Q: What surface of the target does this binder cover?

A: Mainly a stretch of strands and adjoining loops on a Cyanovirin-N domain-containing protein from Pleosporaceae. However plausible they seem, all structures and binding effects here are computed, not measured.

Q: The target sequence is: MYFTSTLVAFLGLSSGALGYKFTAFSGRDCTGDAKDVNVWDNTCRDQNIPATQSFRILNLGGNLQKADFYDVGNCVGSARKIWWAGGRENAFQVGKCITLGYSARAFGSRSG

The starting 63-residue minibinder is: MRFAMVYRRNGRVYAYSRDDRETYMVMPGRLPVFPSDGDRYYVIRDNRIELYSRREVRRLLRQ

A model of the two together, with the target as the first chain:
Amino acid sequence: MYFTSTLVAFLGLSSGALGYKFTAFSGRDCTGDAKDVNVWDNTCRDQNIPATQSFRILNLGGNLQKADFYDVGNCVGSARKIWWAGGRENAFQVGKCITLGYSARAFGSRSG
Amino acid sequence: MRFAMVYRRNGRVYAYSRDDRETYMVMPGRLPVFPSDGDRYYVIRDNRIELYSRREVRRLLRQ
């Protein structure tokens, strides 16, 4: 069903193809301290995550993957913002900087 | 990806990856899959790491 992009990424055997990756920045407009964050699909990154005011995509996820951004330090309850992680959203693209307007503290990835 | 441990904390399952030195929580009700060497994949389920072929993973995720 989701073969065009997901199959190519999956068959390409890239270790980052089963999730999304971004640089988290402590300041607005991708300034301040930076940390690269890889979010494997069906997992949550909630350990050693600094407060994130902006981010820049390094690797897109699959076509049907969602990026769940949380303003609390875990992936419990409703995400503050949900993105399509695979490139169908104009704003969620490799190299683009997004300023959140809140502090993100945990990040999840879901497919299906 | 190589894992050093899988453990439970506060009712959640976590896996520590040696390759990136980061900790991943298993989303509740989800089945994370991580590539290993060759055509094999680690699957974290029931608080355990299991090794599956690509075909087995595709079948498992289709369910």

How do they meet?

A: The binder's third strand and the following loop form backbone hydrogen bonds with target N42, C44 and R45. Binder M1, Y24, F34 and P35 gather around target W40. Each variant is compared with the baseline, the best design so far.

Q: Swaps are always in the binder, then. What about E22Y with M25F?

A: In the third strand, E22 forms salt bridges with target K35 and R45, while M25 pairs with target C44. Predicted affinity decreases sharply. No reliable pose emerges, so lost charge pairing is only a possible cause.

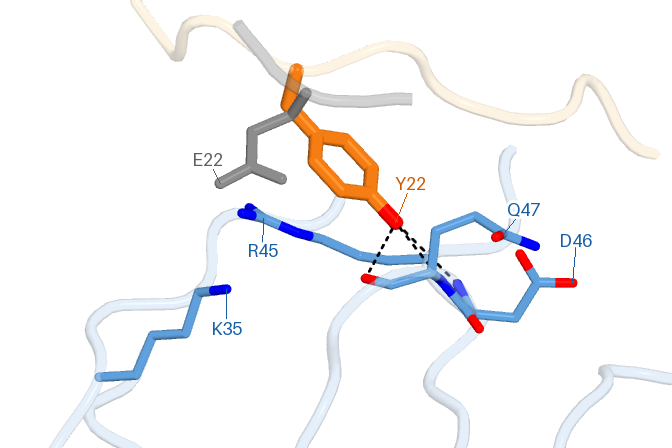
E22Y near target K35 and R45, with the old side chain gray, the new one orange and target residues blue. These views use one predicted model apiece and draw its polar contacts as dashes; some don't hold up in repeat predictions, and the text doesn't count them.

Q: And E22D with L31I?

A: E22 holds those salt bridges, and loop residue L31 has a backbone hydrogen bond to target N42. The pair is predicted to be neutral. I31 only grazes N42, but D22 keeps both bridges and bonds to target N48, suggesting a shorter acid suffices.

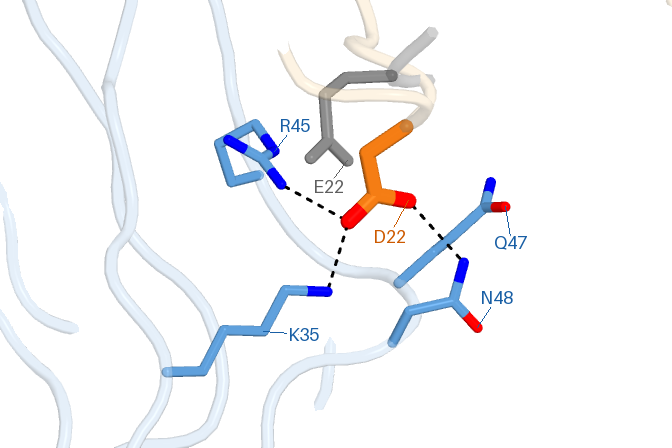
E22D beside target K35, R45 and N48.

Q: How do V33L and F34H fare?

A: In the fourth strand, V33 skims target L18 and W40, and F34 rests on target W40 and T43. The modelled interface deteriorates. The pose is uncertain, though polar histidine may cover that patch poorly.

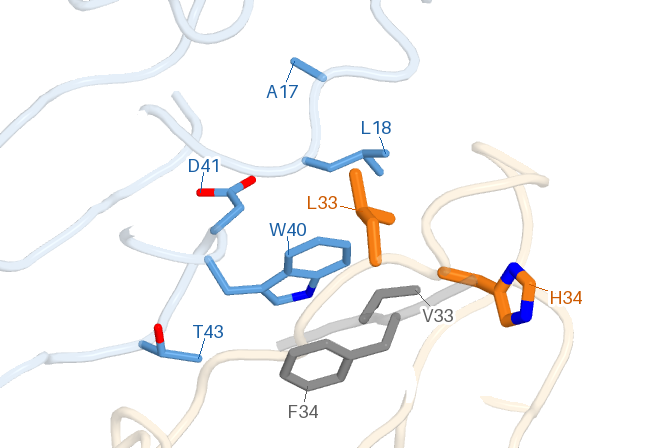
F34H and V33L near target L18, W40 and T43.

Q: What about R54K and R58E?

A: Both helix arginines brush target F10, and R54 also target L11. Predicted affinity is essentially unchanged. K54 grazes target L13 and E58 has no lasting contact, so these fringe interactions probably matter little.

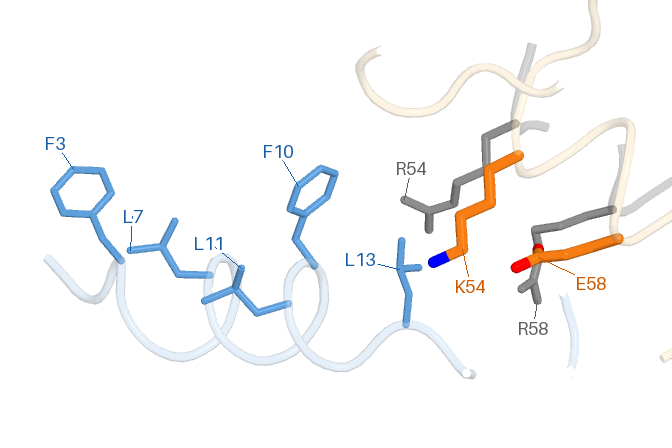
R58E and R54K near target F10, L11 and L13.

Q: And Y24L alone?

A: Y24, in the third strand, lies against target W40, T43 and R45. The swap is computed to be neutral. Leucine gives up W40 but keeps the others, which is apparently enough here.

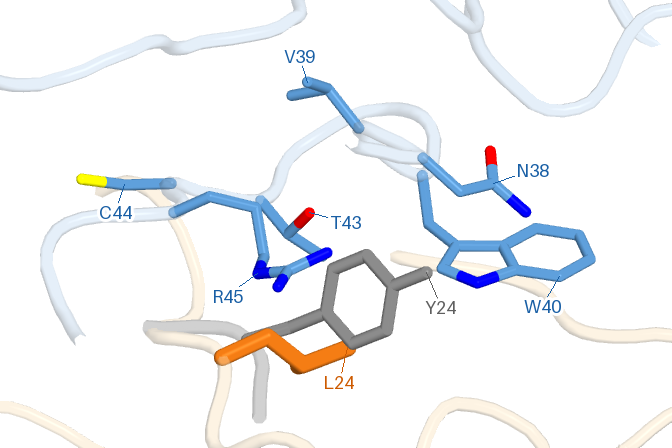
Y24L beside target W40, T43 and R45.

Q: What do R9Y and R54G do?

A: First-strand R9 lightly touches target Q47, as R54 does target F10 and L11. The variant is about level by the score. Neither new residue holds a contact, and presumably little was there to lose.

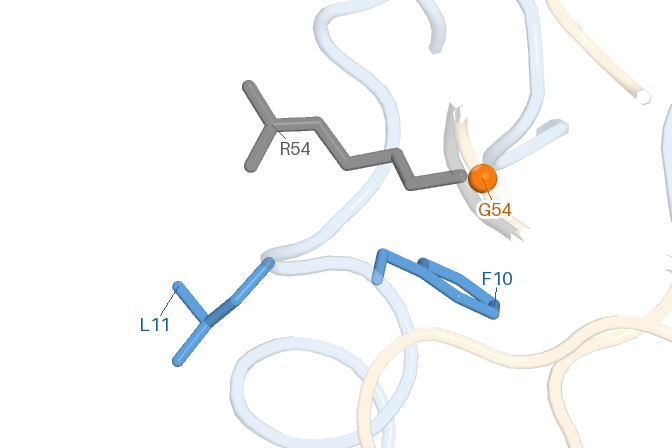
R54G near target F10 and L11.

Q: How about M25A with F34V?

A: M25 sits against target C44, and F34 against target W40 and T43. Together they are computed to be unfavorable. A25 keeps its backbone pairing, but V34 loses touch and binder P35 leaves W40. Reduced nonpolar coverage may be responsible.

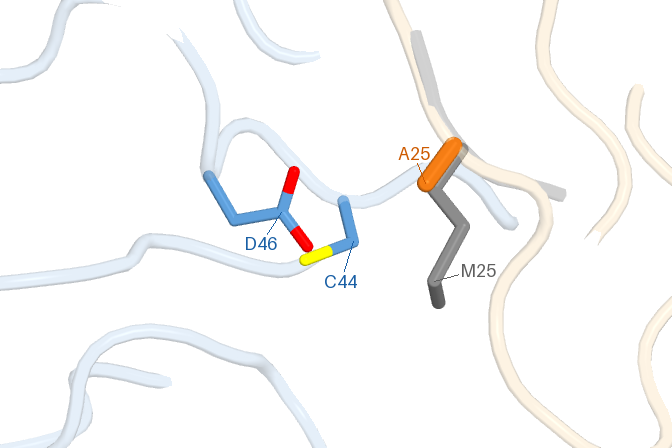
M25A beside target C44 and D46.

Q: And S17D with M27Y?

A: Second-strand S17 has no stable contact. Loop residue M27 pairs its backbone with target N42 and leans on target T43, C44 and R110. Predicted affinity increases, making this the baseline. D17 hydrogen-bonds to target W40, while Y27 adds packing on target C75, G108 and S109 and bonds to target D68 and Y70. Either swap could account for the gain.

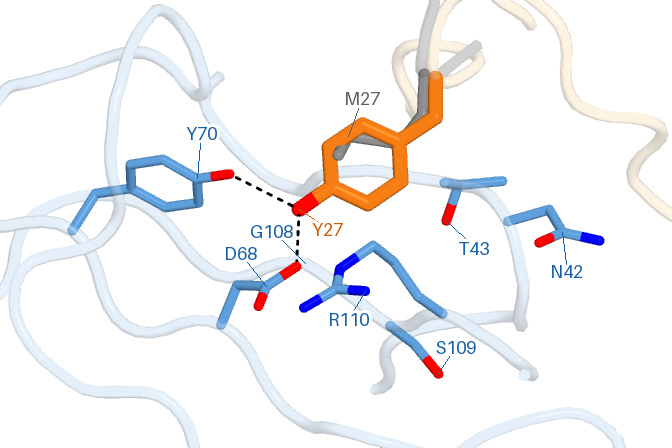
M27Y among target N42, D68, Y70 and R110.

Q: What about Y27E with R58E?

A: Y27 has that broad network, while R58 just reaches target L11. The modelled interface deteriorates. E27 retains only target N42 and T43, and E58 meets target F10. Since R58E belonged to a neutral pair earlier, charge at 27 is the likelier cause.

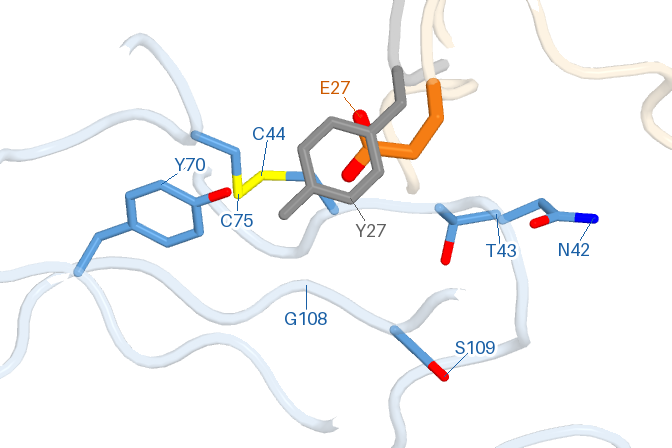
Y27E near target N42, T43 and Y70.

Q: How do P32L and R55E fare?

A: Fourth-strand P32 touches target N42 and T43, and helix residue R55 has no regular target partner. The variant is superior by the score and becomes the baseline. The pose shifts, L32 keeps N42, and E55 stays unengaged. Binder R30 moves away from target R110, perhaps easing repulsion between positive charges.

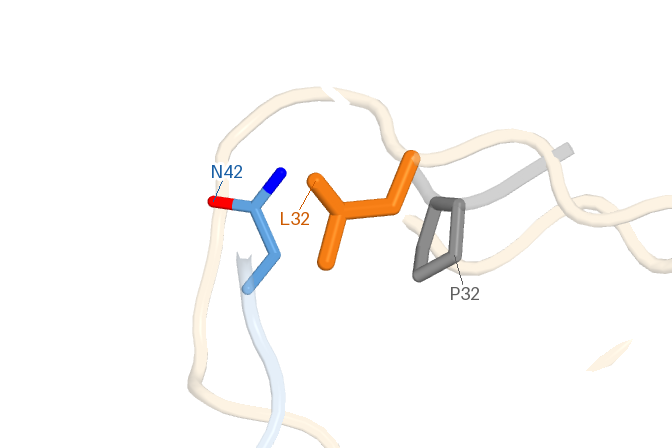
P32L beside target N42, with the old binder laid onto the new pose.

Q: And D20T with R58Y?

A: Loop residue D20 grazes target N38, and R58 now holds no contact. The pair is predicted to be deleterious. Neither replacement engages the target, but the binder shifts, its F3 and D17 lose target W40, and its R30 again approaches target R110. The cost seems indirect.

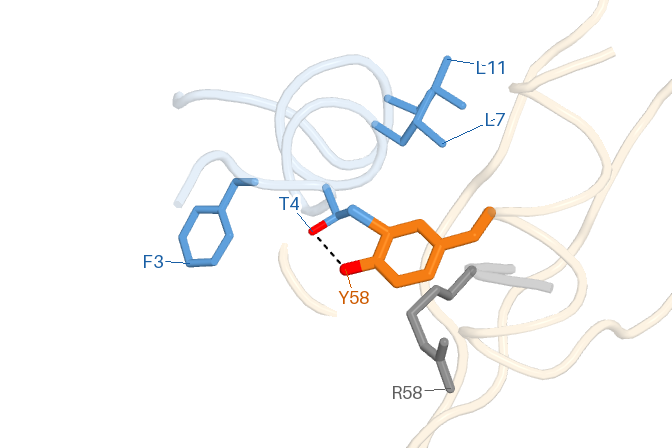
R58Y with target F3, T4, L7 and L11.

Q: What does Y27L do alone?

A: Y27 still spans target N42 to C44, C75 and G108 to R110, bonding to target D68 and Y70. The modelled interface improves, and the swap is carried forward. L27 keeps just the N42 backbone pairing and packing on N42 and T43. A compact nonpolar group may fit more easily, though the contacts do not explain the gain.

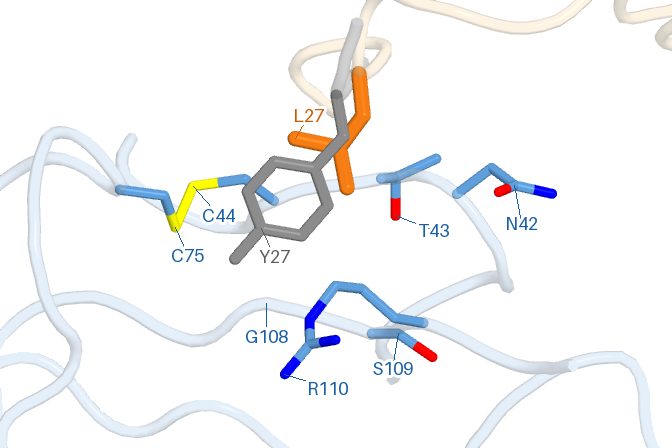
Y27L near target N42, T43 and R110.

Q: What about F3V with T23I?

A: Binder loop residue F3 rests on target W40. Third-strand T23 has a backbone bond to target R45 and touches target Q47. Predicted affinity decreases. Those contacts survive, but the pose moves, breaking bonds from binder D17 to W40 and binder Y24 to the target N38 backbone, which may explain the loss.

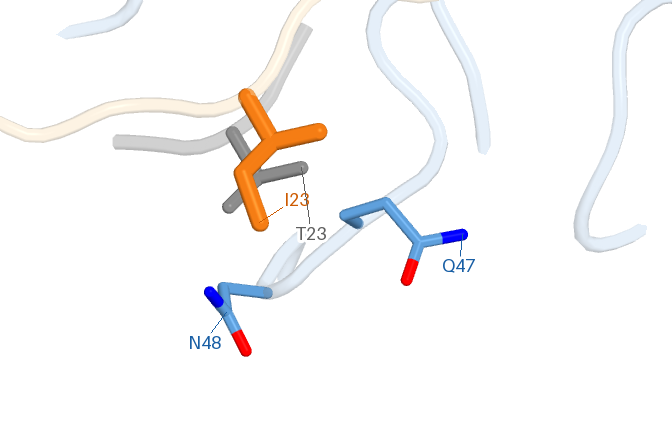
T23I beside target Q47 and N48.

Q: And D19N with R30N?

A: Both lie in loops, where D19 lacks a firm contact and R30 bonds to the backbone of target S111. The result is inferior by the score. Neither asparagine engages, and a shift takes binder T23 off target R45 and Q47. The arginine may help anchor the pose.

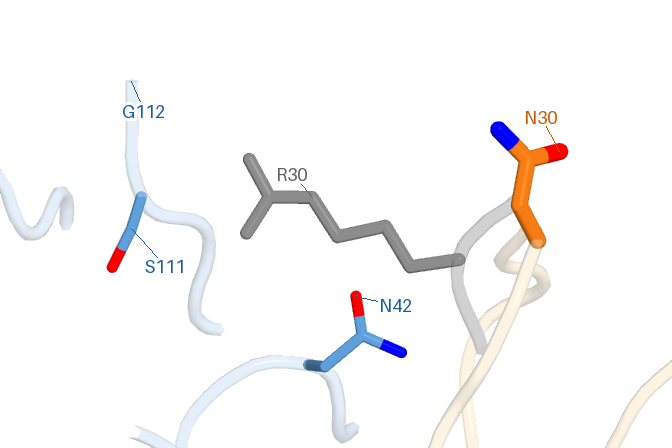
R30N near target N42, S111 and G112.

Q: How does R54F fare?

A: In this baseline, R54 makes no sustained target contact. The swap is predicted to be strongly deleterious. F54 makes none either, so contacts offer no explanation. Lysine and glycine were tolerated in earlier pairs, hinting at trouble with phenylalanine more than a need for arginine.

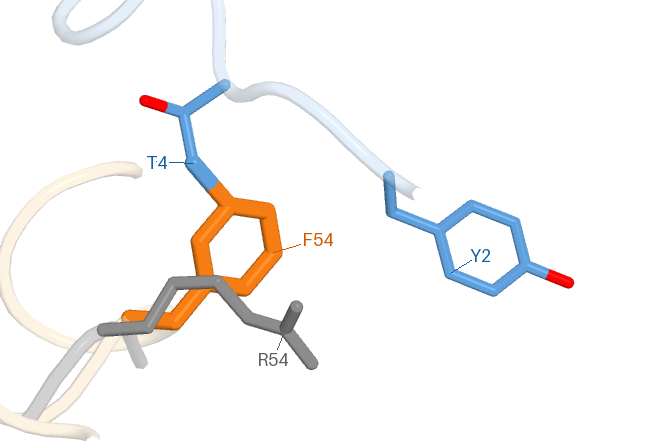
R54F with target Y2 and T4.

Q: What about Y41L with R58V?

A: Neither fifth-strand Y41 nor R58 consistently meets the target. The combination is computed to be unfavorable. L41 reaches target F10 and V58 stays free, while the pose shifts and binder T23 loses its backbone bond to target R45. The new contact may come at the expense of strand pairing.

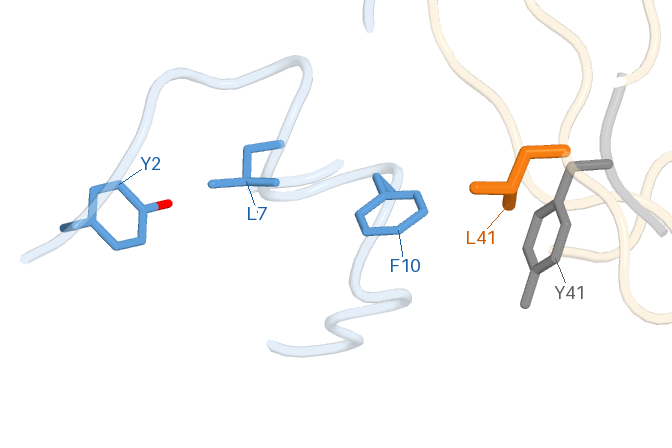
Y41L near target Y2, L7 and F10.

Q: And L27Q with Y41W?

A: L27 lies on target N42 and T43, while Y41 is unengaged. Predicted affinity decreases. Q27 adds bonds to the backbone of target T43 and S109, and W41 brushes target F10. In the altered pose, binder L32 leaves N42 and binder R30 nears target R110, possibly outweighing the added bonds.

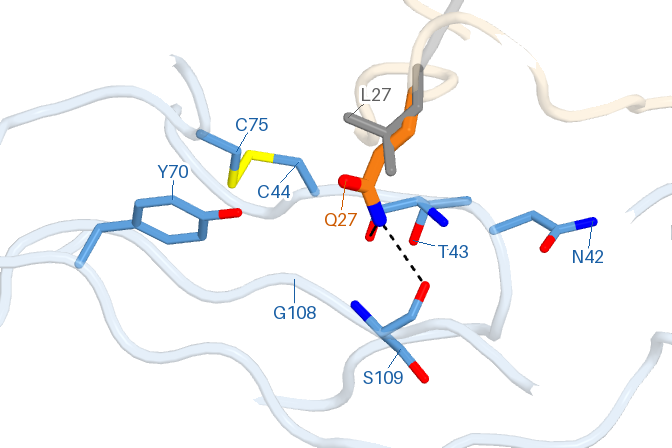
L27Q among target N42, T43 and S109.

Q: Which design ranks highest overall?

A: The one carrying S17D, M27L, P32L and R55E. It is far superior to the start by the score, with a confidently predicted interface.

Its sequence is: MRFAMVYRRNGRVYAYDRDDRETYMVLPGRLLVFPSDGDRYYVIRDNRIELYSREEVRRLLRQ

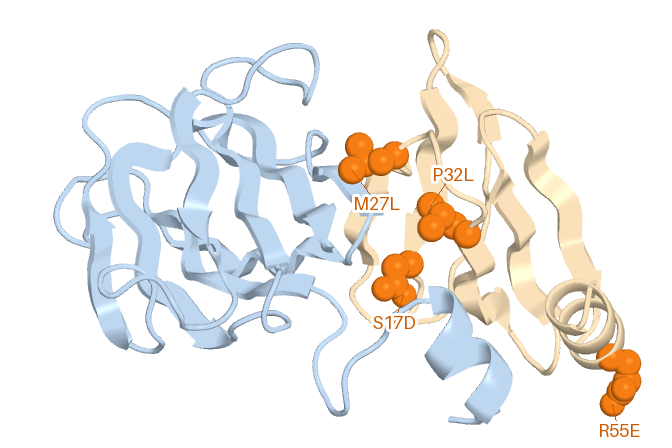
The final complex, with the target pale blue, the binder pale orange and side chains that differ from the start as orange spheres.

Q: What does this target want from a binder?

A: The predictions favor backbone bonds from binder positions 23, 25 and 27 to target R45, C44 and N42. They favor an acid at 22, short or long, facing target K35 and R45. Target W40 is best surrounded by nonpolar or aromatic side chains, such as binder M1, F3 and Y24, with a hydrogen bond from binder D17, although leucine at 24 is tolerated in the starting design.

At binder 27, leucine outranks tyrosine, and variants with glutamate or glutamine fall behind. Binder L32 against target N42 and binder R30 reaching target S111 accompany the best pose, though that evidence comes from paired swaps.

The predictions disfavor phenylalanine at 54, the pairs that replace binder F34, and poses that loosen strand pairing or bring binder R30 close to target R110. Extra contacts alone do not ensure higher predicted affinity.